# Interface swaps in a nanobody against an Anaeroplasma acetyltransferase

The starting design is a 114-residue nanobody that, as modelled, sits against a helix end and several nearby loops of a GNAT-family acetyltransferase from Anaeroplasma. All structures and binding outcomes here come from computation, and none has been measured.

Target sequence: MIKHIKLNQDNLAFAIEVQREIFPYDDATKKYTEMVNGENDNNYFLVYNGDECIGVSGLAHYGADVEDGFLGWFGILPKYRRLGLGSEALRLLDETARDLGYRRMRVIFNTETGFPGAKTFLKVNGYTAESYQCPRDRVSLSGNYAILSRSLYNEPCEPWNNRNLHLTEEEK

Starting nanobody: QVQLVESGGGLVQAEGSLRLSCLVSGDTSSKSVLGWYRQAPGKQREFVARIASTGYKFYADSVRGRFTISKDNSKKTLYLQMGSLQPEDTAVYYCRLTPLTHYWGQGTQVTVSS

A model of the two together, with the target as the first chain:
């Protein structure tokens, strides 16, 4: 049975190690530490299958768009990447997002530097892409981005429509 | 059938306090998420606060530190404690039950005079 363990002071160091193994060029240390210290409202988790940690998961929101849950960081450790575990973890994240009051799931994806397998995985799991070009967002000025989205309920998924995310250089 | 009945609104001077209540009746899931939204004249409805089924609380930046959301499951009641009220907090306040987005209460008017 796959479950979430929310990050806390006791598991923070371990979570950073797991995250770094999954994302060797994208360090979550600052954001994880801020959440554990109560300095942001994001939700970050270790993902367990029984007694074994298999990866990391998380949800963020931006500004006044509090019903839109953005995935990040979400990934499965290489040694556990086999049939169904990624999709099972995503289903668990959907349930967690509903419990937290989100209505839509979204992902920011860099189309030039992003890993194509991740985009394909999201599309297979029902996400629909739209381009992201916001003049006031520094990340959109430096590259090509997409937002992938899916509704958590039986309702249309409103497009992001280039609303500003206010991303920093470290979030791109 | 689910009903949401807001109460506790009124006229208050700036820097004052009010406590809003929302009585939830009917068949609801224990995983339901309850929240407060508000709508000022001529403006779009905006999020104020919500409390997740796990107890985790979310606040709009404009009210963080001034408003407190809570619930009492035995009384099936959602509360919004509003402190340090300002004229810009003037609005009709609505409670909402997620996932039932079509279930809005009739709202309760809060008017903050300067």

Numbering runs sequentially along each chain, with no antibody scheme, and every swap is in the nanobody.

In CDR1, K31 forms a salt bridge with target D99, and V33 rests against target D99 and G101. In CDR2, R50 hydrogen-bonds to the target backbone at V66 and L100, and S53 makes a backbone hydrogen bond with target D99. Binder A52, Y56 and F58 gather around target L100.

In CDR3, R96 pairs with target E67, close to the like charge of target R103, while T98, P99 and T101 lie along target Y153 and R103. From the framework, Y37 hydrogen-bonds to target E67, F47 covers target V66, and R64 pairs with target D41. This design is the first lead.

## 1. Candidate K31D, R50W, Y56R, P99L

With K31D, R50W, Y56R and P99L, the modelled interaction gets much weaker, and no reliable pose emerges. Aspartate at 31 would face the like charge of target D99, and tryptophan is unlikely to reproduce the backbone hydrogen bonds of R50. The side chains lying against target L100 and Y153 also change, so no single swap can be blamed.

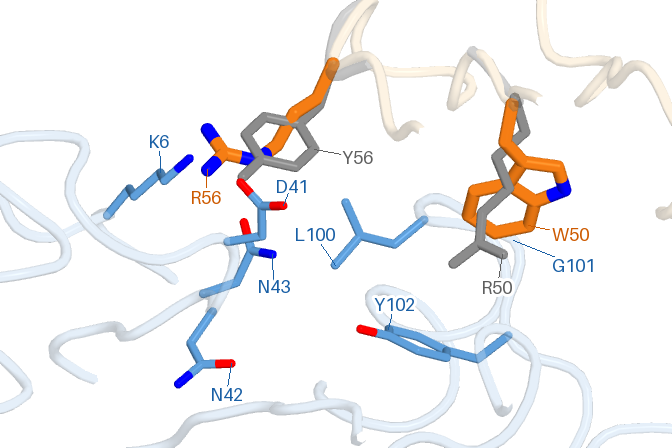
R50W and Y56R are laid onto the lead's pose near target D41, L100 and G101, with old side chains gray, new ones orange and target residues blue. The close-ups each come from a single predicted structure, whose polar contacts are dashed; the text counts only contacts that most of the models share.

## 2. Candidate A52Y, Y56H, R96K, T101E

Combining A52Y, Y56H, R96K and T101E weakens the modelled interaction sharply, leaving the placement uncertain. A tyrosine at 52 may crowd target L100, while histidine at 56 offers it a smaller ring. Lysine could in principle keep the salt bridge to target E67, and glutamate could pair with target R103, but the set as a whole does not hold.

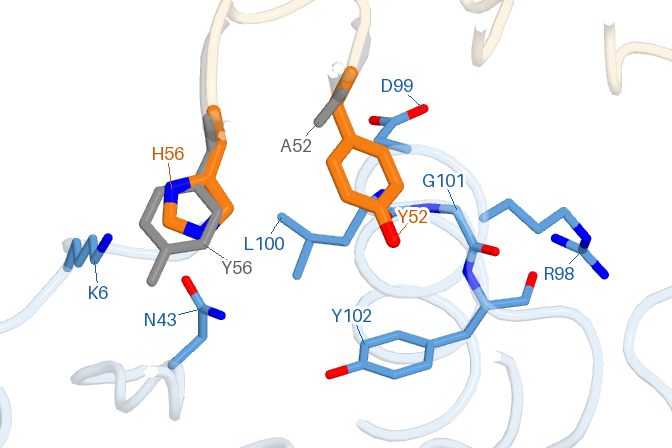
Y56H and A52Y are overlaid on the lead's pose beside target N43, D99 and L100.

## 3. Candidate F58L

F58L alone makes the modelled interaction much stronger. The phenylalanine lies against target L100, whereas the leucine settles among target D41, H61 and V66. Binder Y56 gains a hydrogen bond to target N43, and A52 largely loses touch with target L100.

A smaller, branched hydrophobic side chain appears to fit this spot better than a flat ring, and may let Y56 seat more fully. This candidate becomes the current lead.

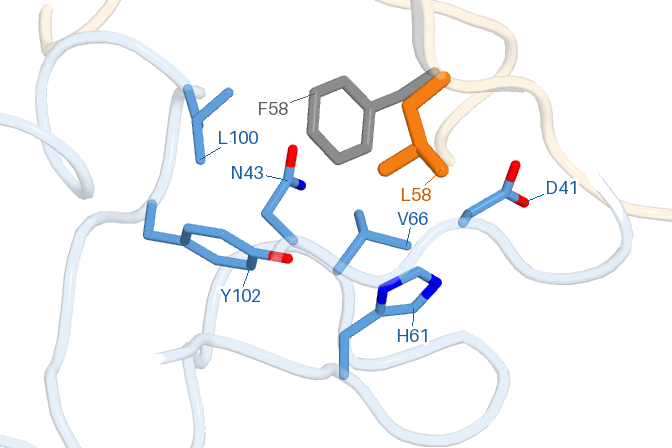
F58L is shown with target D41, H61, V66 and L100.

## 4. Candidate R50K, A52Q, P99L, T101S

The modelled interaction is far weaker with R50K, A52Q, P99L and T101S, and the pose cannot be trusted. Lysine keeps the charge at 50 but lacks the broad guanidinium group that can span the target backbone at V66 and L100. That is a plausible cause, although the added bulk at 52 and the changes facing target R103 and Y153 could also contribute.

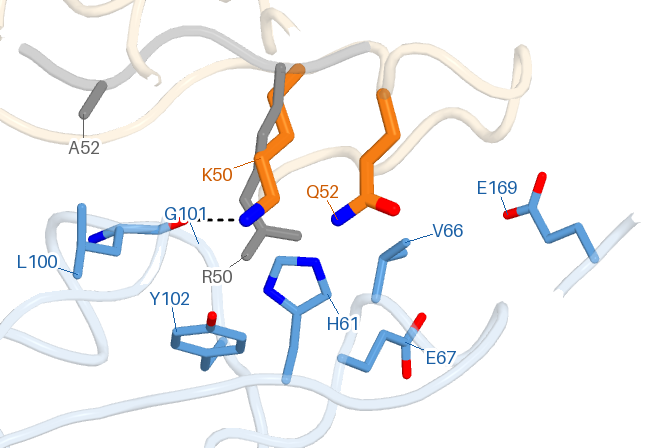
R50K and A52Q are shown near target V66, L100 and G101.

## 5. Candidate R50P, Y56A, L58N, T101I

R50P, Y56A, L58N and T101I together give a much weaker modelled interaction with no dependable pose. Proline cannot donate the hydrogen bonds of R50, and alanine drops those from Y56 to target N43 and the D41 backbone. Asparagine also makes the hydrophobic contact at 58 polar, so much of the CDR2 surface changes at once.

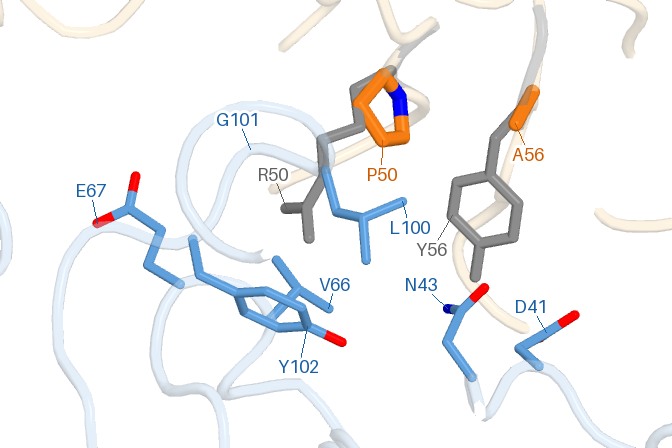
R50P and Y56A are placed on the lead's pose among target D41, N43, V66 and L100.

## 6. Candidate Y56K, T101M

Under Y56K and T101M, the modelled interaction weakens greatly and the nanobody finds no settled position. Tyrosine at 56 both covers target L100 and hydrogen-bonds to target D41 and N43, a double role that a flexible lysine probably fills poorly. T101M alters the contact with target R103 at the same time, so the effects are not separated.

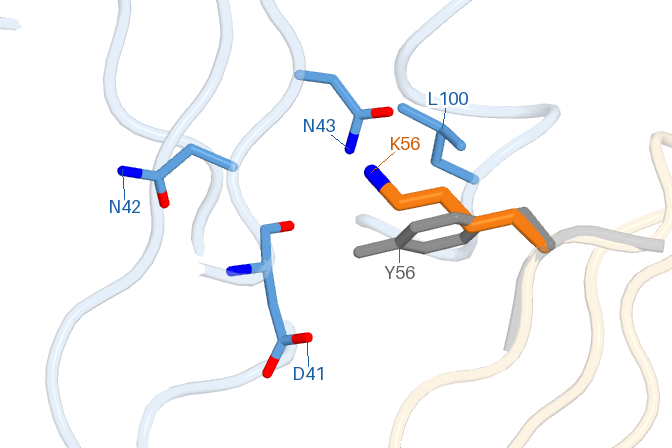
Y56K is overlaid on the lead's pose next to target D41, N43 and L100.

## 7. Candidate R50D, A52G, Y56N, L100D

A large drop in the modelled interaction follows R50D, A52G, Y56N and L100D, again without a credible pose. Aspartate at 50 is short and cannot donate to backbone carbonyls, and asparagine at 56 lacks the ring that covers target L100. Binder A52 and L100 only graze the target in the current lead, making those swaps less obvious suspects.

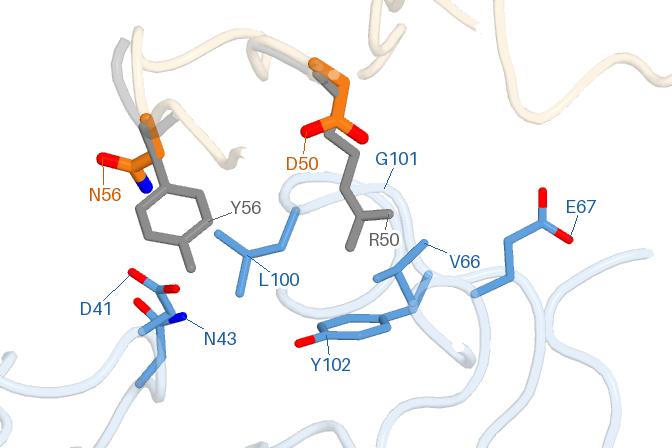
Y56N and R50D are laid onto the lead's pose near target D41, N43, V66 and L100.

## 8. Candidate V33A, T101M

V33A with T101M leaves the modelled interaction much weaker, and the pose shifts. Valine fits against target D99 and G101, but alanine only brushes G101. Methionine at binder position 101 makes no lasting contact, whereas threonine leans on target R103.

Binder Y56 also loses target N43, and P99 loses its backbone hydrogen bond to target R103. These distant losses suggest that one or both of the original side chains help hold the nanobody in register.

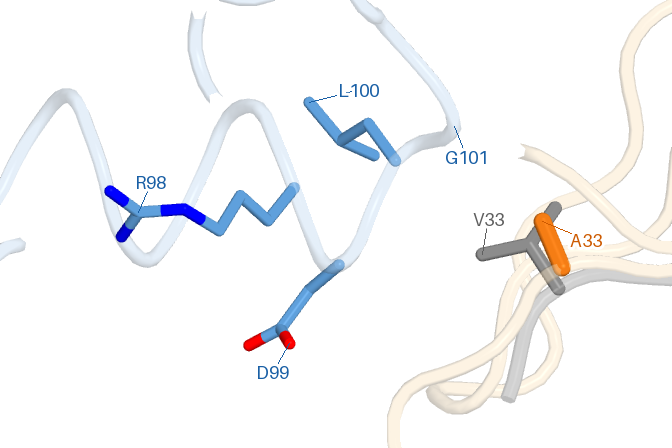
V33A is shown beside target D99, L100 and G101.

## 9. Candidate R50K, S53N, Y56T, T101S

With R50K, S53N, Y56T and T101S, the modelled interaction falls far below that of the current lead, and no clear pose forms. The swaps look mild, but lysine changes the hydrogen-bonding geometry at 50, and threonine carries its hydroxyl much closer to the backbone than tyrosine does. It probably cannot reach target D41 or N43. S53 has only a faint contact with target D99 to lose.

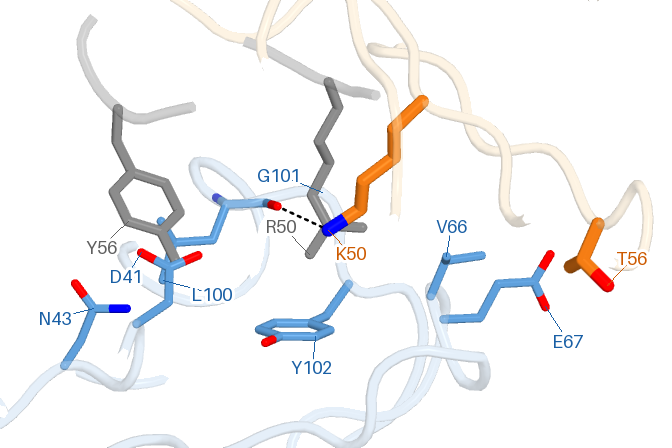
R50K and Y56T are shown with target D41, N43, V66 and L100.

## 10. Candidate T28V, K57I, P99G, L100A

T28V, K57I, P99G and L100A make the modelled interaction stronger. Positions 28 and 57 have no persistent target contact before or after. Glycine at 99 keeps the backbone hydrogen bond to target R103 but gives up target Y153, which binder A100 now meets.

Binder H102 takes over from T101 against target R103, and Y56 loses its hydrogen bond to target N43. Smaller residues may let CDR3 settle more comfortably, though no swap is tested alone. All four carry forward in the new lead.

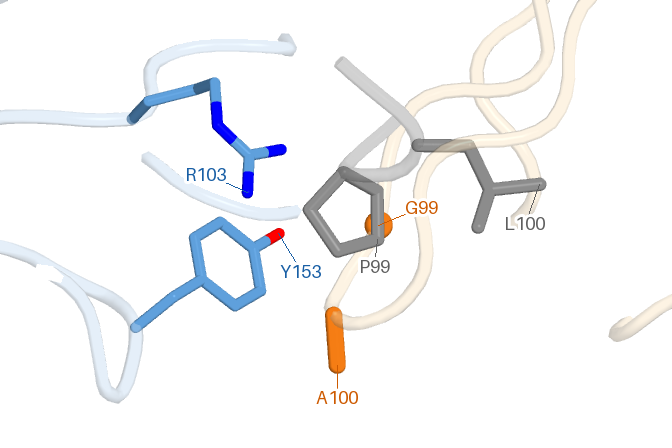
P99G and L100A are shown against target R103 and Y153.

## 11. Candidate K31S, R50L, L58F, R96Q

The modelled interaction becomes much weaker with K31S, R50L, L58F and R96Q, and the placement is unreliable. Neutral residues at 31 and 96 cannot form salt bridges with target D99 and E67, and leucine at 50 has no side-chain hydrogen-bond donor. L58F also reverses the gainful swap of candidate 3, so several losses probably add up.

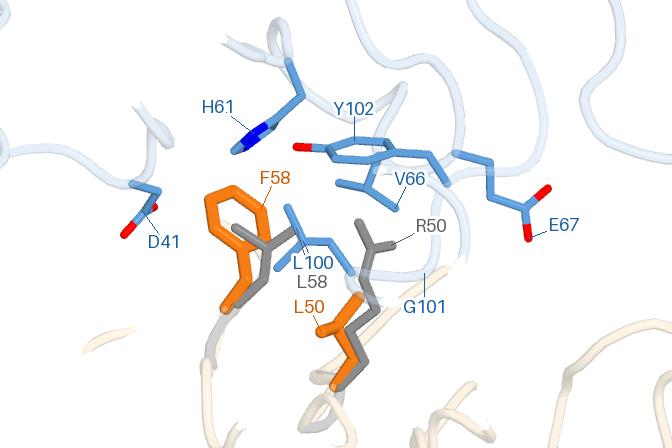
L58F and R50L are overlaid on the lead's pose near target D41, H61, V66 and L100.

## 12. Candidate V33S, L58N

V33S and L58N weaken the modelled interaction substantially. Serine trades the contacts with target D99 and G101 for a hydrogen bond to the target L100 backbone. Asparagine hydrogen-bonds to target D41 but leaves H61 and V66.

Binder R50 lies closer against target V66, L100 and Y102, yet the K31 salt bridge disappears, along with the hydrogen bonds from Y37 to target E67 and from Y56 to target D41. The new polar contacts apparently do not repay the lost hydrophobic fit and these wider losses.

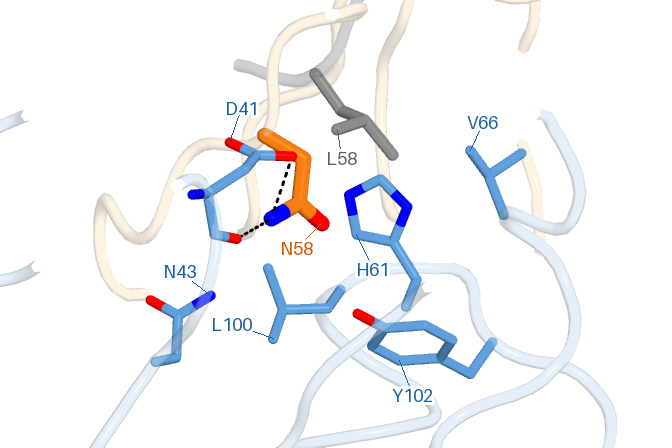
L58N is shown with target D41, H61 and V66.

## 13. Candidate T98S, H102P

Pairing T98S with H102P strengthens the modelled interaction. Threonine at 98 rests on target G101, while serine only skims target G101 and R103. Proline at 102 lies against target R103, as histidine does.

The contacts do not explain the gain, although proline might steady the loop in a useful shape. Both swaps join the current lead.

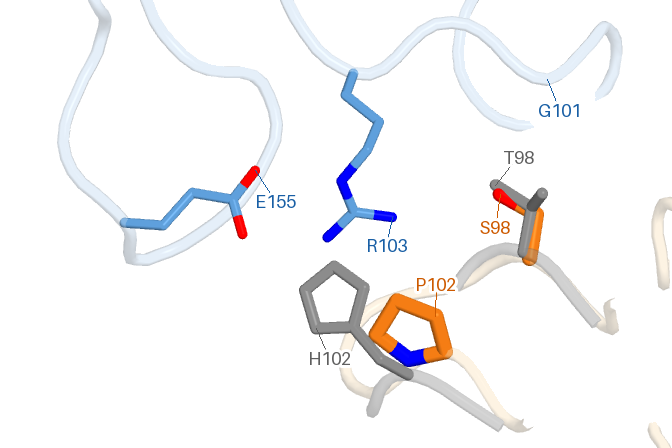
H102P and T98S are shown near target G101 and R103.

## 14. Candidate V33T, R50F, Y56D, L58Y

V33T, R50F, Y56D and L58Y produce a far weaker modelled interaction and no convincing pose. Phenylalanine removes the hydrogen-bond donors at 50, and aspartate at 56 would sit near the like charge of target D41. Position 58 returns to a bulky ring, and position 33 becomes more polar. Any of these could contribute.

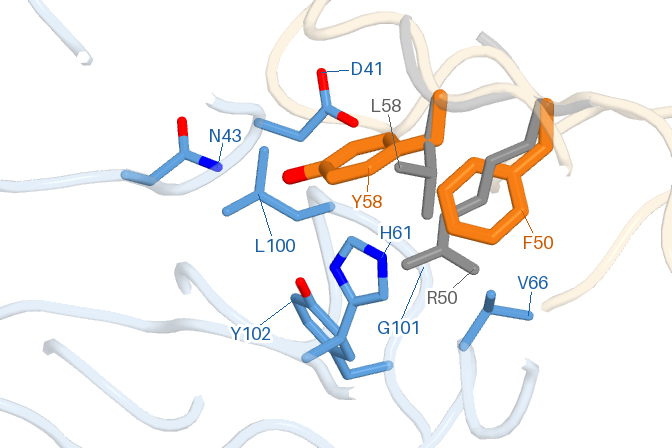
R50F and L58Y are placed on the lead's pose among target D41, H61, V66 and L100.

## 15. Candidate L58K

On its own, L58K makes the modelled interaction much weaker. Lysine forms a salt bridge with target D41 and a hydrogen bond to target H61, but the contact with target V66 is gone and the pose shifts. A charged group is costly to strip of water, and this site seems to value the compact nonpolar shape of leucine above a charge pair.

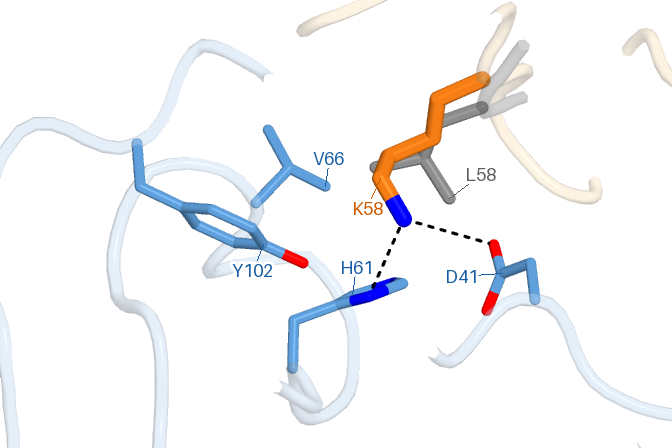
L58K is shown beside target D41, H61 and V66.

## 16. Candidate R50I

The single swap R50I weakens the modelled interaction drastically, leaving no trustworthy pose. Isoleucine can neither reach as far as arginine nor hydrogen-bond to the target backbone at V66 and L100. This isolates R50 as important to the model, and fits the large losses in every earlier candidate that replaces it.

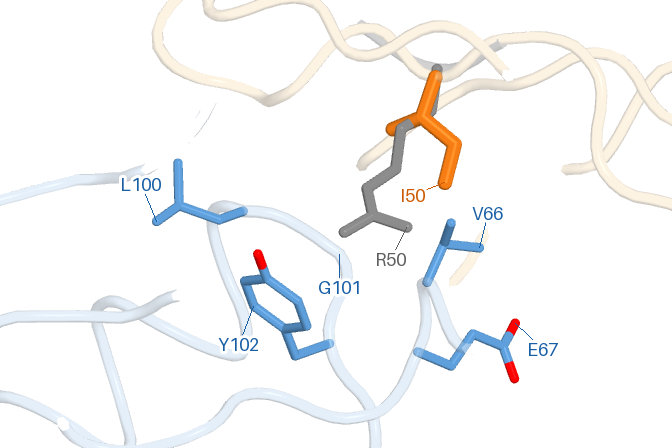
R50I is overlaid on the lead's pose near target V66, L100 and G101.

## What the predictions favor

Candidate 13 is the best design overall, carrying T28V, K57I, F58L, T98S, P99G, L100A and H102P. Its modelled interaction is much stronger than that of the starting design, and its interface is predicted with confidence.

Final nanobody: QVQLVESGGGLVQAEGSLRLSCLVSGDVSSKSVLGWYRQAPGKQREFVARIASTGYILYADSVRGRFTISKDNSKKTLYLQMGSLQPEDTAVYYCRLSGATPYWGQGTQVTVSS

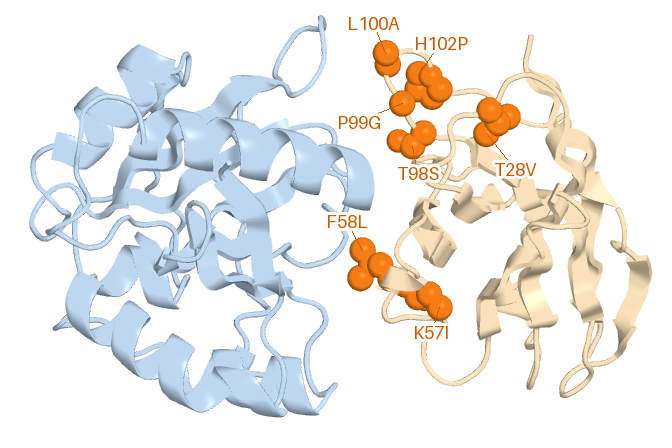
The final complex is shown with the target pale blue, the nanobody pale orange and the side chains that differ from the start as orange spheres.

The clearest predicted preferences are in CDR2: arginine at 50 to hydrogen-bond with the target backbone at V66 and L100, and leucine at 58 to fit among target D41, H61 and V66. Tyrosine at 56, between target D41, N43 and L100, and valine at 33, against target D99 and G101, also appear favored, though neither is replaced alone.

Around this core, the best design keeps binder K31, R64 and R96 opposite target D99, D41 and E67, with framework Y37 and F47 meeting target E67 and V66. Along target R103 and Y153, the predictions favor compact CDR3 residues as a group: S98, G99, A100 and P102.

The predictions argue against replacing R50, placing an aromatic or charged side chain at 58, and trading snug nonpolar contacts for extra hydrogen bonds or salt bridges.